Client: How does a binder grip a patch of exposed leucine and isoleucine bordered by charged loops? That is the problem posed by this lipoyl-binding domain-containing protein from Acidobacteriota.

The target sequence is: MAIEEGAIATILRVPKSGGIPTTKVRVVRWFKKEGSKVTQGEPVVELETDKVNYELDSPAAGILLKIVAAVDAEVPVGDPLGCIGRLGETLPEF

The starting minibinder, 84 residues long, is: SEEEIRRQLENFLEYFVDSNVKDLVGASVEEAKRRFRENMEDFFQAVIEFLEGFPEEARRITDGLREREMRRFEEKLEEAIRNQ

Predicted complex (target, then binder):
Amino acid sequence: MAIEEGAIATILRVPKSGGIPTTKVRVVRWFKKEGSKVTQGEPVVELETDKVNYELDSPAAGILLKIVAAVDAEVPVGDPLGCIGRLGETLPEF
Amino acid sequence: SEEEIRRQLENFLEYFVDSNVKDLVGASVEEAKRRFRENMEDFFQAVIEFLEGFPEEARRITDGLREREMRRFEEKLEEAIRNQ
């Protein structure tokens, strides 16, 4: 049963771009609410850099368990935006 | 087991209700209640979909929790309004 494995929810992080020297992003909007189902590859949040806006896709299927970075938050590259997982998975500390 | 599913769902719902109270305390009471119910139903549906081995148990548990969690939301919303 997948509910009680001690698995850790997936942290959604601001990705590092090899081609763009970006240090932080701003959250423009979330497309999904906490508690919503997400599928792998589904756009979940729009991010603004100093050069372009882009949509960040979910790296995993599951439930959007927590939104850490609210709309308008400025988030450094590599920092958490939220987490995605199944009911009962351990939520990482932020 | 059905009891384990209920326990984990109840644990998350404590967080879920608190989060929704924070988000909705600025709306009218009736609007906040409507939005919470919608959010809770979306969450219950997602739970049912991800518990593919236990869909009847998941449905039964969520049916049993619906009214209780609405009351918990209402109580916490009223408390939050009093503390503003």

Consultant: It has to cover the greasy strand residues while offering partners to the polar rim, here mainly with its first two helices. All structures and binding effects we discuss are a prediction model's presumably reasonable guesses, not measurements.

Client: Each design mutates the best so far, the parent. What does Phe50→Leu do in the binder's second helix?

Consultant: Phe50 lies against target Lys37, Ala61, Gly62 and Ile63, with a backbone hydrogen bond to Arg86. Predicted affinity is lower with leucine, so the parent stays. No reliable placement emerges, perhaps because this parent depends on the ring's broad coverage.

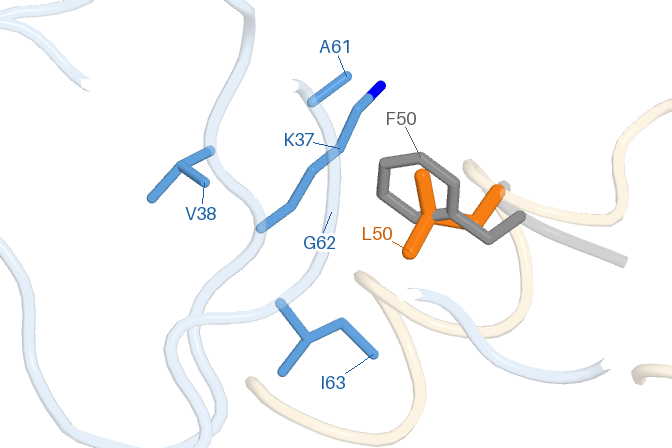
Phe50→Leu, with the old side chain gray, the new one orange, and target residues including Lys37 and Ile63 blue. Here and below, any dashes link polar atoms that lie close in one sampled model; the text counts only contacts that most of the models share.

Client: And Phe12→Ile, in the first helix?

Consultant: Phe12 rests on target Leu65 and Leu87. Computed binding goes down, and the binder's position becomes uncertain. A shorter, branched side chain may not reach those leucines.

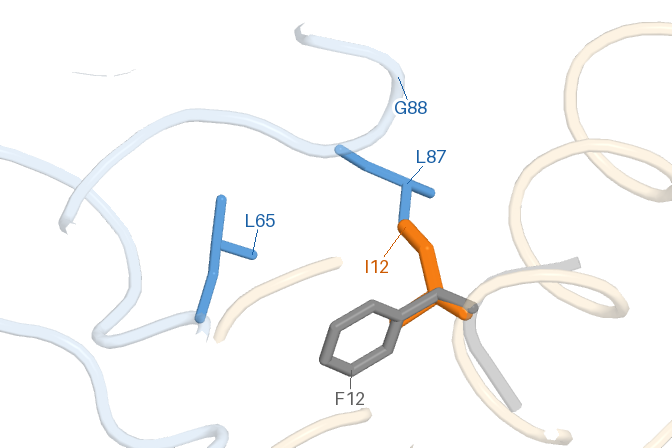
Phe12→Ile, overlaid on the parent's pose, beside target Leu65, Leu87 and Gly88.

Client: What about Gln8→Trp, a turn away?

Consultant: Gln8 touches target Ile3, Leu87 and Gly88. Predicted affinity increases, and this design becomes the parent. Tryptophan covers target Leu65, Leu87 and Gly88 and hydrogen-bonds to the Glu89 backbone, so its large ring and NH donor probably both help. Meanwhile, binder Leu51 shifts from target Ile3 to Leu87, and binder Phe50 loses its backbone hydrogen bond.

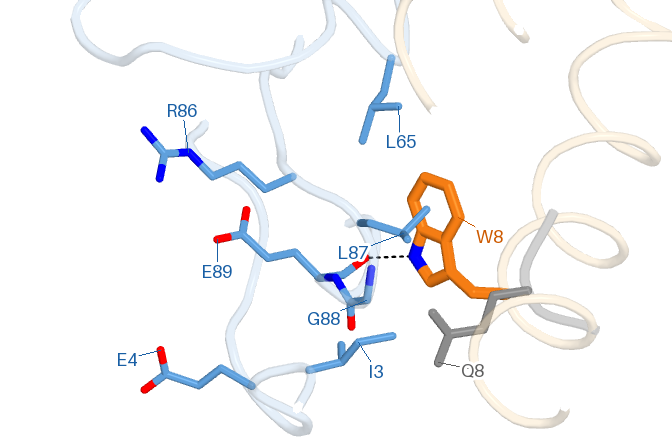
Gln8→Trp with target Ile3, Leu65, Leu87, Gly88 and Glu89.

Client: How does Asp42→Asn fare in the second helix?

Consultant: Asp42 lies against target Lys33 and forms a salt bridge with it. Predicted binding is about the same, so aspartate stays. Asparagine hydrogen-bonds to target Ser36, and binder Phe54 picks up target Ala2, which may offset the lost bridge.

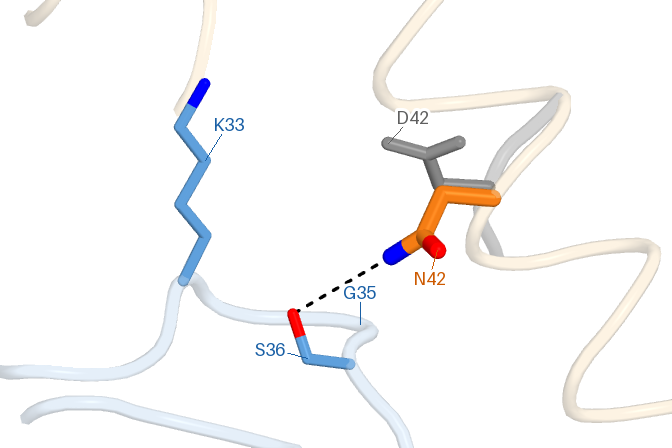
Asp42→Asn near target Lys33, Gly35 and Ser36.

Client: And the opposite swap nearby, Asn39→Asp?

Consultant: Asn39 hydrogen-bonds to target Lys33. Predicted affinity decreases, although aspartate makes a salt bridge to that lysine. The contacts don't explain this, though repulsion from binder Asp42 is a possibility.

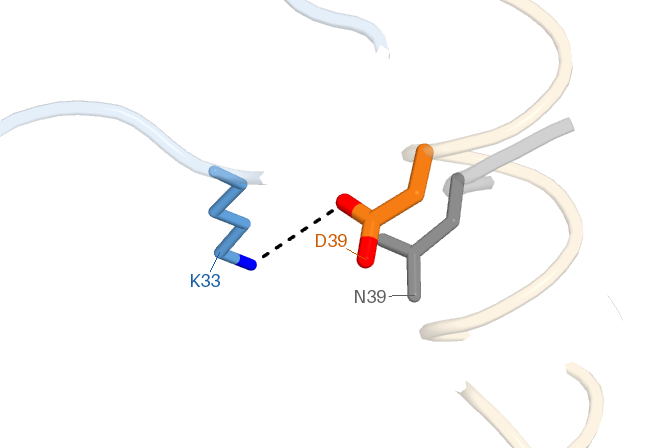
Asn39→Asp beside target Lys33.

Client: What does Phe50→Leu do with Trp8 in the binder?

Consultant: In this parent, Phe50 touches target Lys37, Gly62 and Ile63. Computed binding goes up, and the mutation is carried forward. Leucine settles on target Ile63 and Leu87. Trp8 may anchor the binder well enough for it to exploit this aliphatic fit; a mutation's effect can depend on its background.

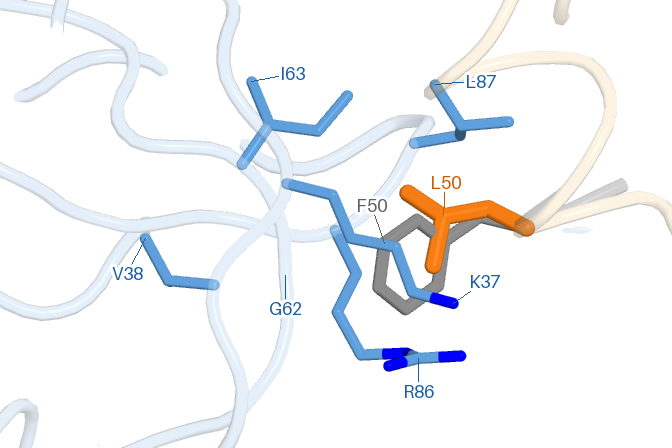
Phe50→Leu among target Lys37, Gly62, Ile63 and Leu87.

Client: Suppose we make Trp8→Phe.

Consultant: Trp8 covers target Leu65, Leu87 and Gly88 and bonds to the Glu89 backbone. Predicted binding is much weaker. Phenylalanine retains only the leucines, while binder Leu50 loses target Leu87 and binder Phe54 loses target Met1. The smaller ring, lacking a donor, seems to loosen the wider interface.

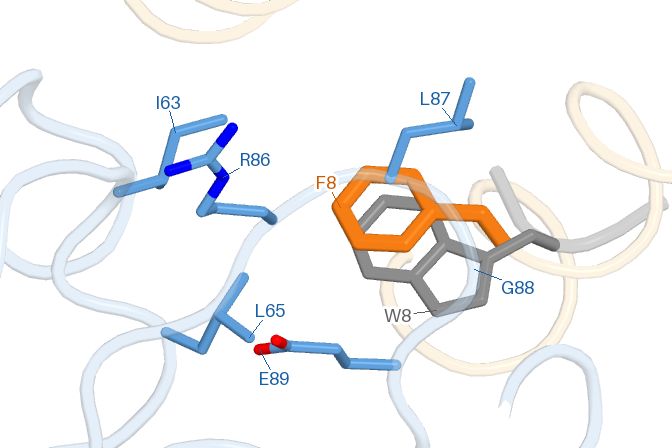
Trp8→Phe with target Leu65, Leu87, Gly88 and Glu89.

Client: What happens with Ala46→Trp in the second helix?

Consultant: Ala46 sits against target Lys37 and Ile63. Predicted affinity is far lower, and no dependable binding arrangement appears. There is probably too little room for an indole where a methyl group fits.

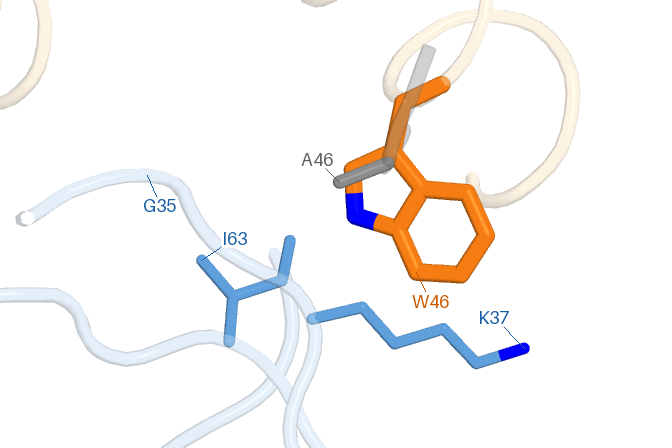
Ala46→Trp beside target Gly35, Lys37 and Ile63.

Client: And Ser1→Ile, at the binder's tip?

Consultant: Ser1 only grazes target Met1. Computed binding goes down, even though isoleucine contacts target Met1 and Ile3. The added packing doesn't account for that; serine may simply suit the start of a helix better.

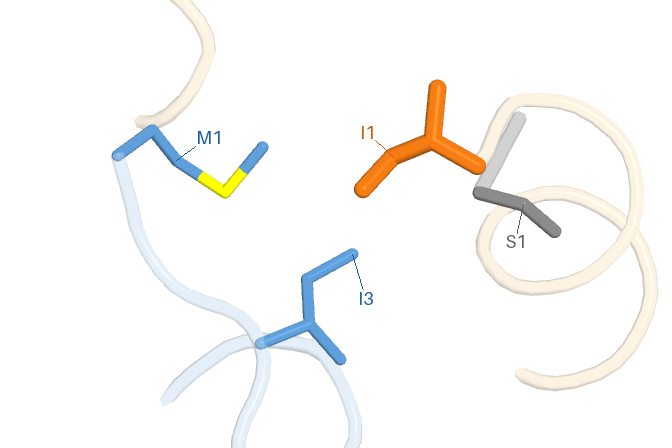
Ser1→Ile near target Met1 and Ile3.

Client: How about Phe43→Ala in the second helix?

Consultant: Phe43 spans target Gly35 and Ile63. Predicted affinity decreases sharply. Alanine reaches only the glycine, likely leaving a gap over the hydrophobic isoleucine.

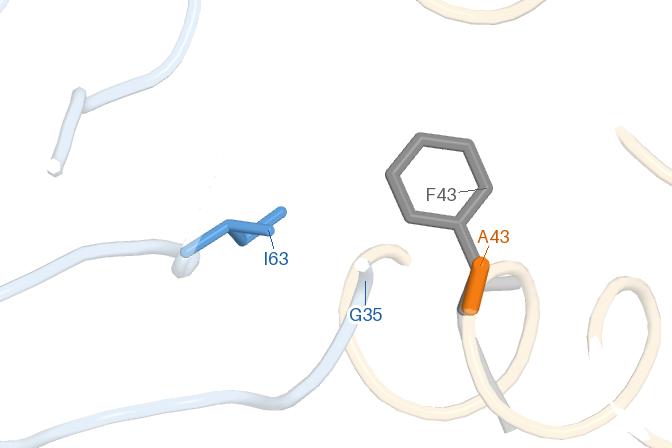
Phe43→Ala with target Gly35 and Ile63.

Client: And a polar residue there, Phe43→Ser?

Consultant: Compared with the ring lying on target Gly35 and Ile63, serine gives much weaker predicted binding. It touches Gly35 and hydrogen-bonds to its backbone, but misses Ile63. Binder Phe12 also gains that glycine, while binder Asn39 loses its bond to target Lys33. A new hydrogen bond apparently cannot replace the ring's packing.

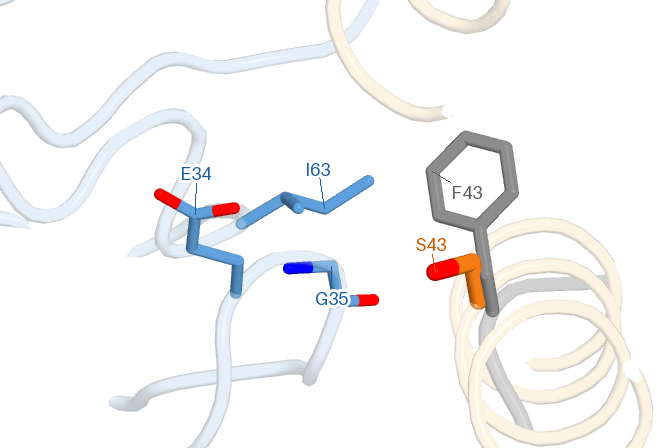
Phe43→Ser with target Glu34, Gly35 and Ile63.

Client: What does Phe12→Tyr do?

Consultant: Phe12 now rests on target Leu65 alone. Predicted affinity is higher, making this design the parent. Tyrosine keeps that contact, hydrogen-bonds to the Leu65 backbone and reaches target Leu91. Its hydroxyl probably satisfies an exposed backbone group on the strand without sacrificing the ring's fit.

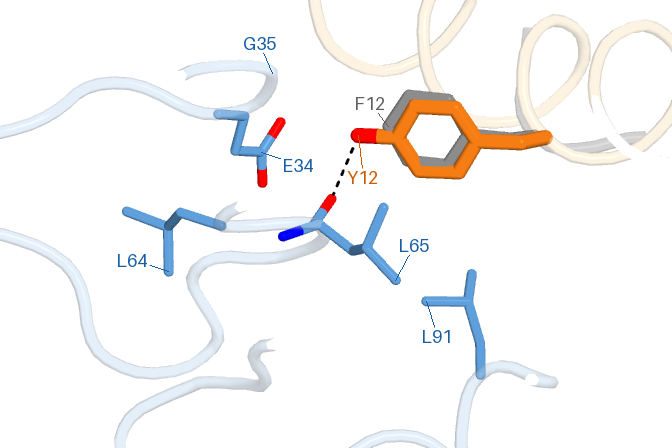
Phe12→Tyr beside target Leu64, Leu65 and Leu91.

Client: What about Glu49→Ala in the second helix?

Consultant: Glu49 lies along target Lys37, forming a salt bridge. Computed binding goes down steeply, and the binder has no convincing placement. That charge pair plausibly holds this end of the helix in register.

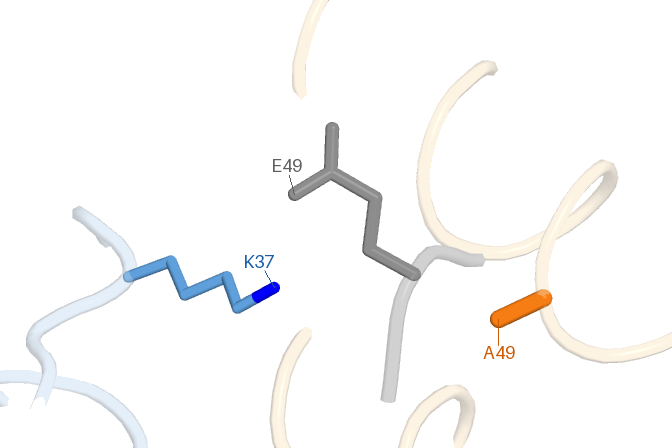
Glu49→Ala, overlaid on the parent's pose, beside target Lys37.

Client: And Phe16→Ala in the first helix?

Consultant: Phe16 just brushes target Glu34 and Gly35. Predicted binding is weaker, and alanine makes no consistent contact with the target. With so little direct contact lost, the ring may matter more for supporting neighboring binder side chains.

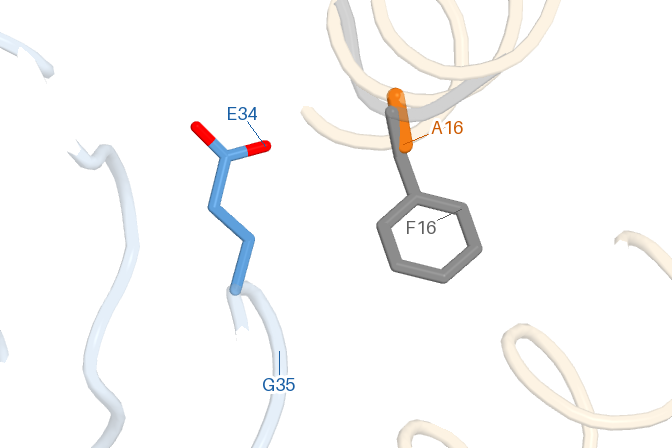
Phe16→Ala near target Glu34 and Gly35.

Client: How does Trp8→Phe fare with Tyr12 in the binder?

Consultant: Trp8 still contacts target Leu65, Leu87, Gly88 and the Glu89 backbone. Predicted affinity is lower, though the penalty is smaller than before. Phenylalanine keeps the packing partners this time, which points to the missing hydrogen bond as a likely cost.

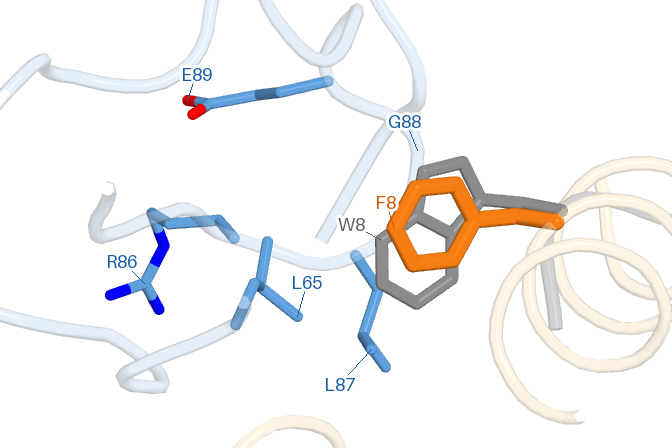
Trp8→Phe among target Leu65, Leu87, Gly88 and Glu89.

Client: What about Phe16→Tyr?

Consultant: Phe16 skims target Glu34 and Gly35. Computed binding is essentially unchanged, so phenylalanine stays. Tyrosine touches the same residues just as lightly, consistent with a supporting role that either ring can fill.

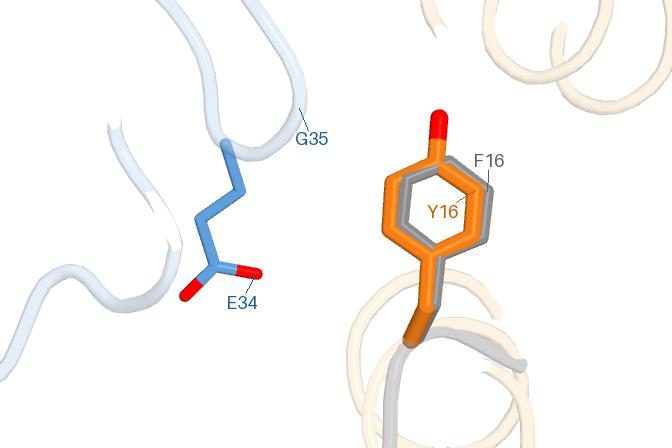
Phe16→Tyr near target Glu34 and Gly35.

Client: And Trp8→Tyr?

Consultant: Trp8 combines its Glu89 backbone bond with packing on target Leu65, Leu87 and Gly88. Predicted affinity decreases greatly. Tyrosine keeps the bond and lies on target Leu87, Gly88 and Glu89, but leaves Leu65; binder Asp42 also loses its hold on target Lys33. The site seems to need the bond and the Leu65 contact together.

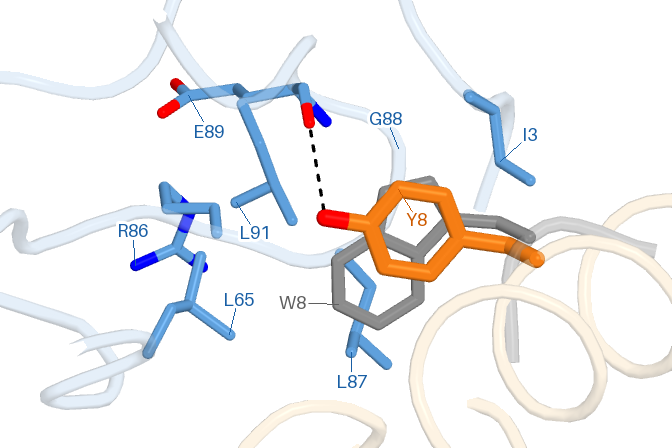
Trp8→Tyr with target Leu65, Leu87, Gly88 and Glu89.

Client: What happens with Tyr12→Trp?

Consultant: Tyr12 touches target Leu65 and Leu91 and bonds to the Leu65 backbone. Predicted binding is far weaker. Tryptophan preserves both interactions with Leu65 but trades target Leu91 for Gly35, suggesting that ring shape matters as well as the donor.

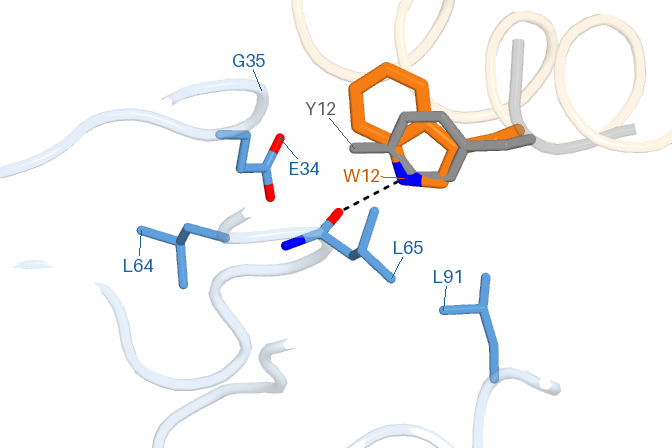
Tyr12→Trp beside target Gly35, Leu65 and Leu91.

Client: And Tyr12→Asn?

Consultant: This removes the ring that lies on target Leu65 and Leu91, along with its backbone-bonding hydroxyl. Computed binding goes down a long way, and no trustworthy pose results. Asparagine can donate a hydrogen bond, but is probably too short and polar to fill this space.

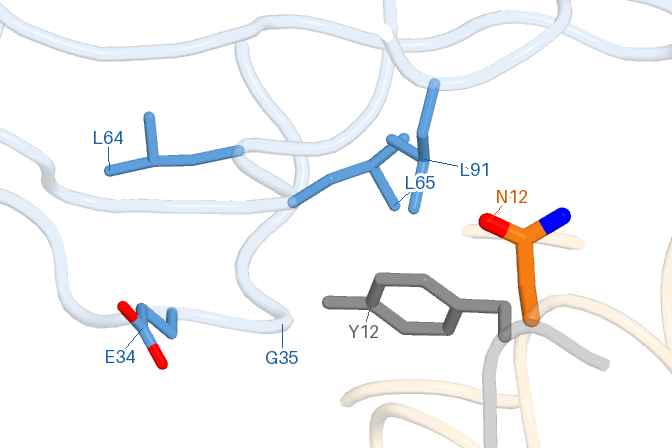
Tyr12→Asn beside target Leu64, Leu65 and Leu91.

Client: Which design comes out best overall?

Consultant: The one carrying Gln8→Trp, Phe12→Tyr and Phe50→Leu. Its predicted affinity is far higher than the starting design's, and its interface is modelled with confidence.

Its sequence is: SEEEIRRWLENYLEYFVDSNVKDLVGASVEEAKRRFRENMEDFFQAVIELLEGFPEEARRITDGLREREMRRFEEKLEEAIRNQ

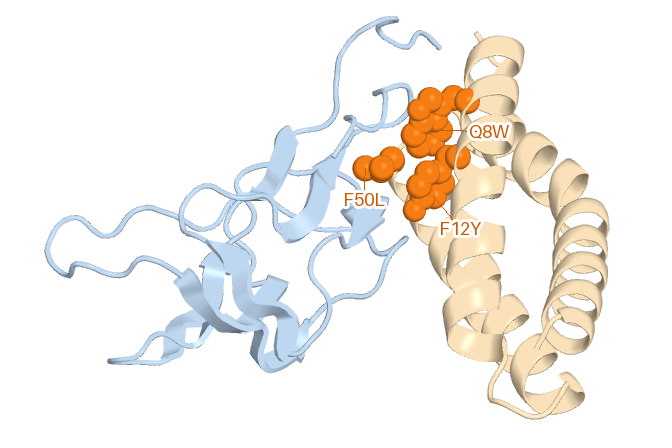
The whole final complex, with the target pale blue, the binder pale orange, and the changed side chains Trp8, Tyr12 and Leu50 as orange spheres.

Client: So what does this target want from a binder?

Consultant: On the first helix, the predictions favor aromatics that cover leucines while hydrogen-bonding to backbone: Trp8 over target Leu65 and Leu87, bonded to Glu89, and Tyr12 over target Leu65 and Leu91, bonded to Leu65. On the second helix, they favor surrounding target Ile63 with a large hydrophobe at binder position 43, a small residue at 46 and, once Trp8 is present, leucine at 50.

At the rim, they favor binder Glu49 opposite target Lys37 and neutral Asn39 opposite target Lys33, while binder position 42 accepts aspartate or asparagine. Binder Tyr15 and Ser19 hydrogen-bond to target Glu34, though no mutation tests them. The predictions argue against other rings at binder positions 8 and 12, shrinking 12, 16 or 43, crowding 46, removing the acid at 49, or putting isoleucine at the tip.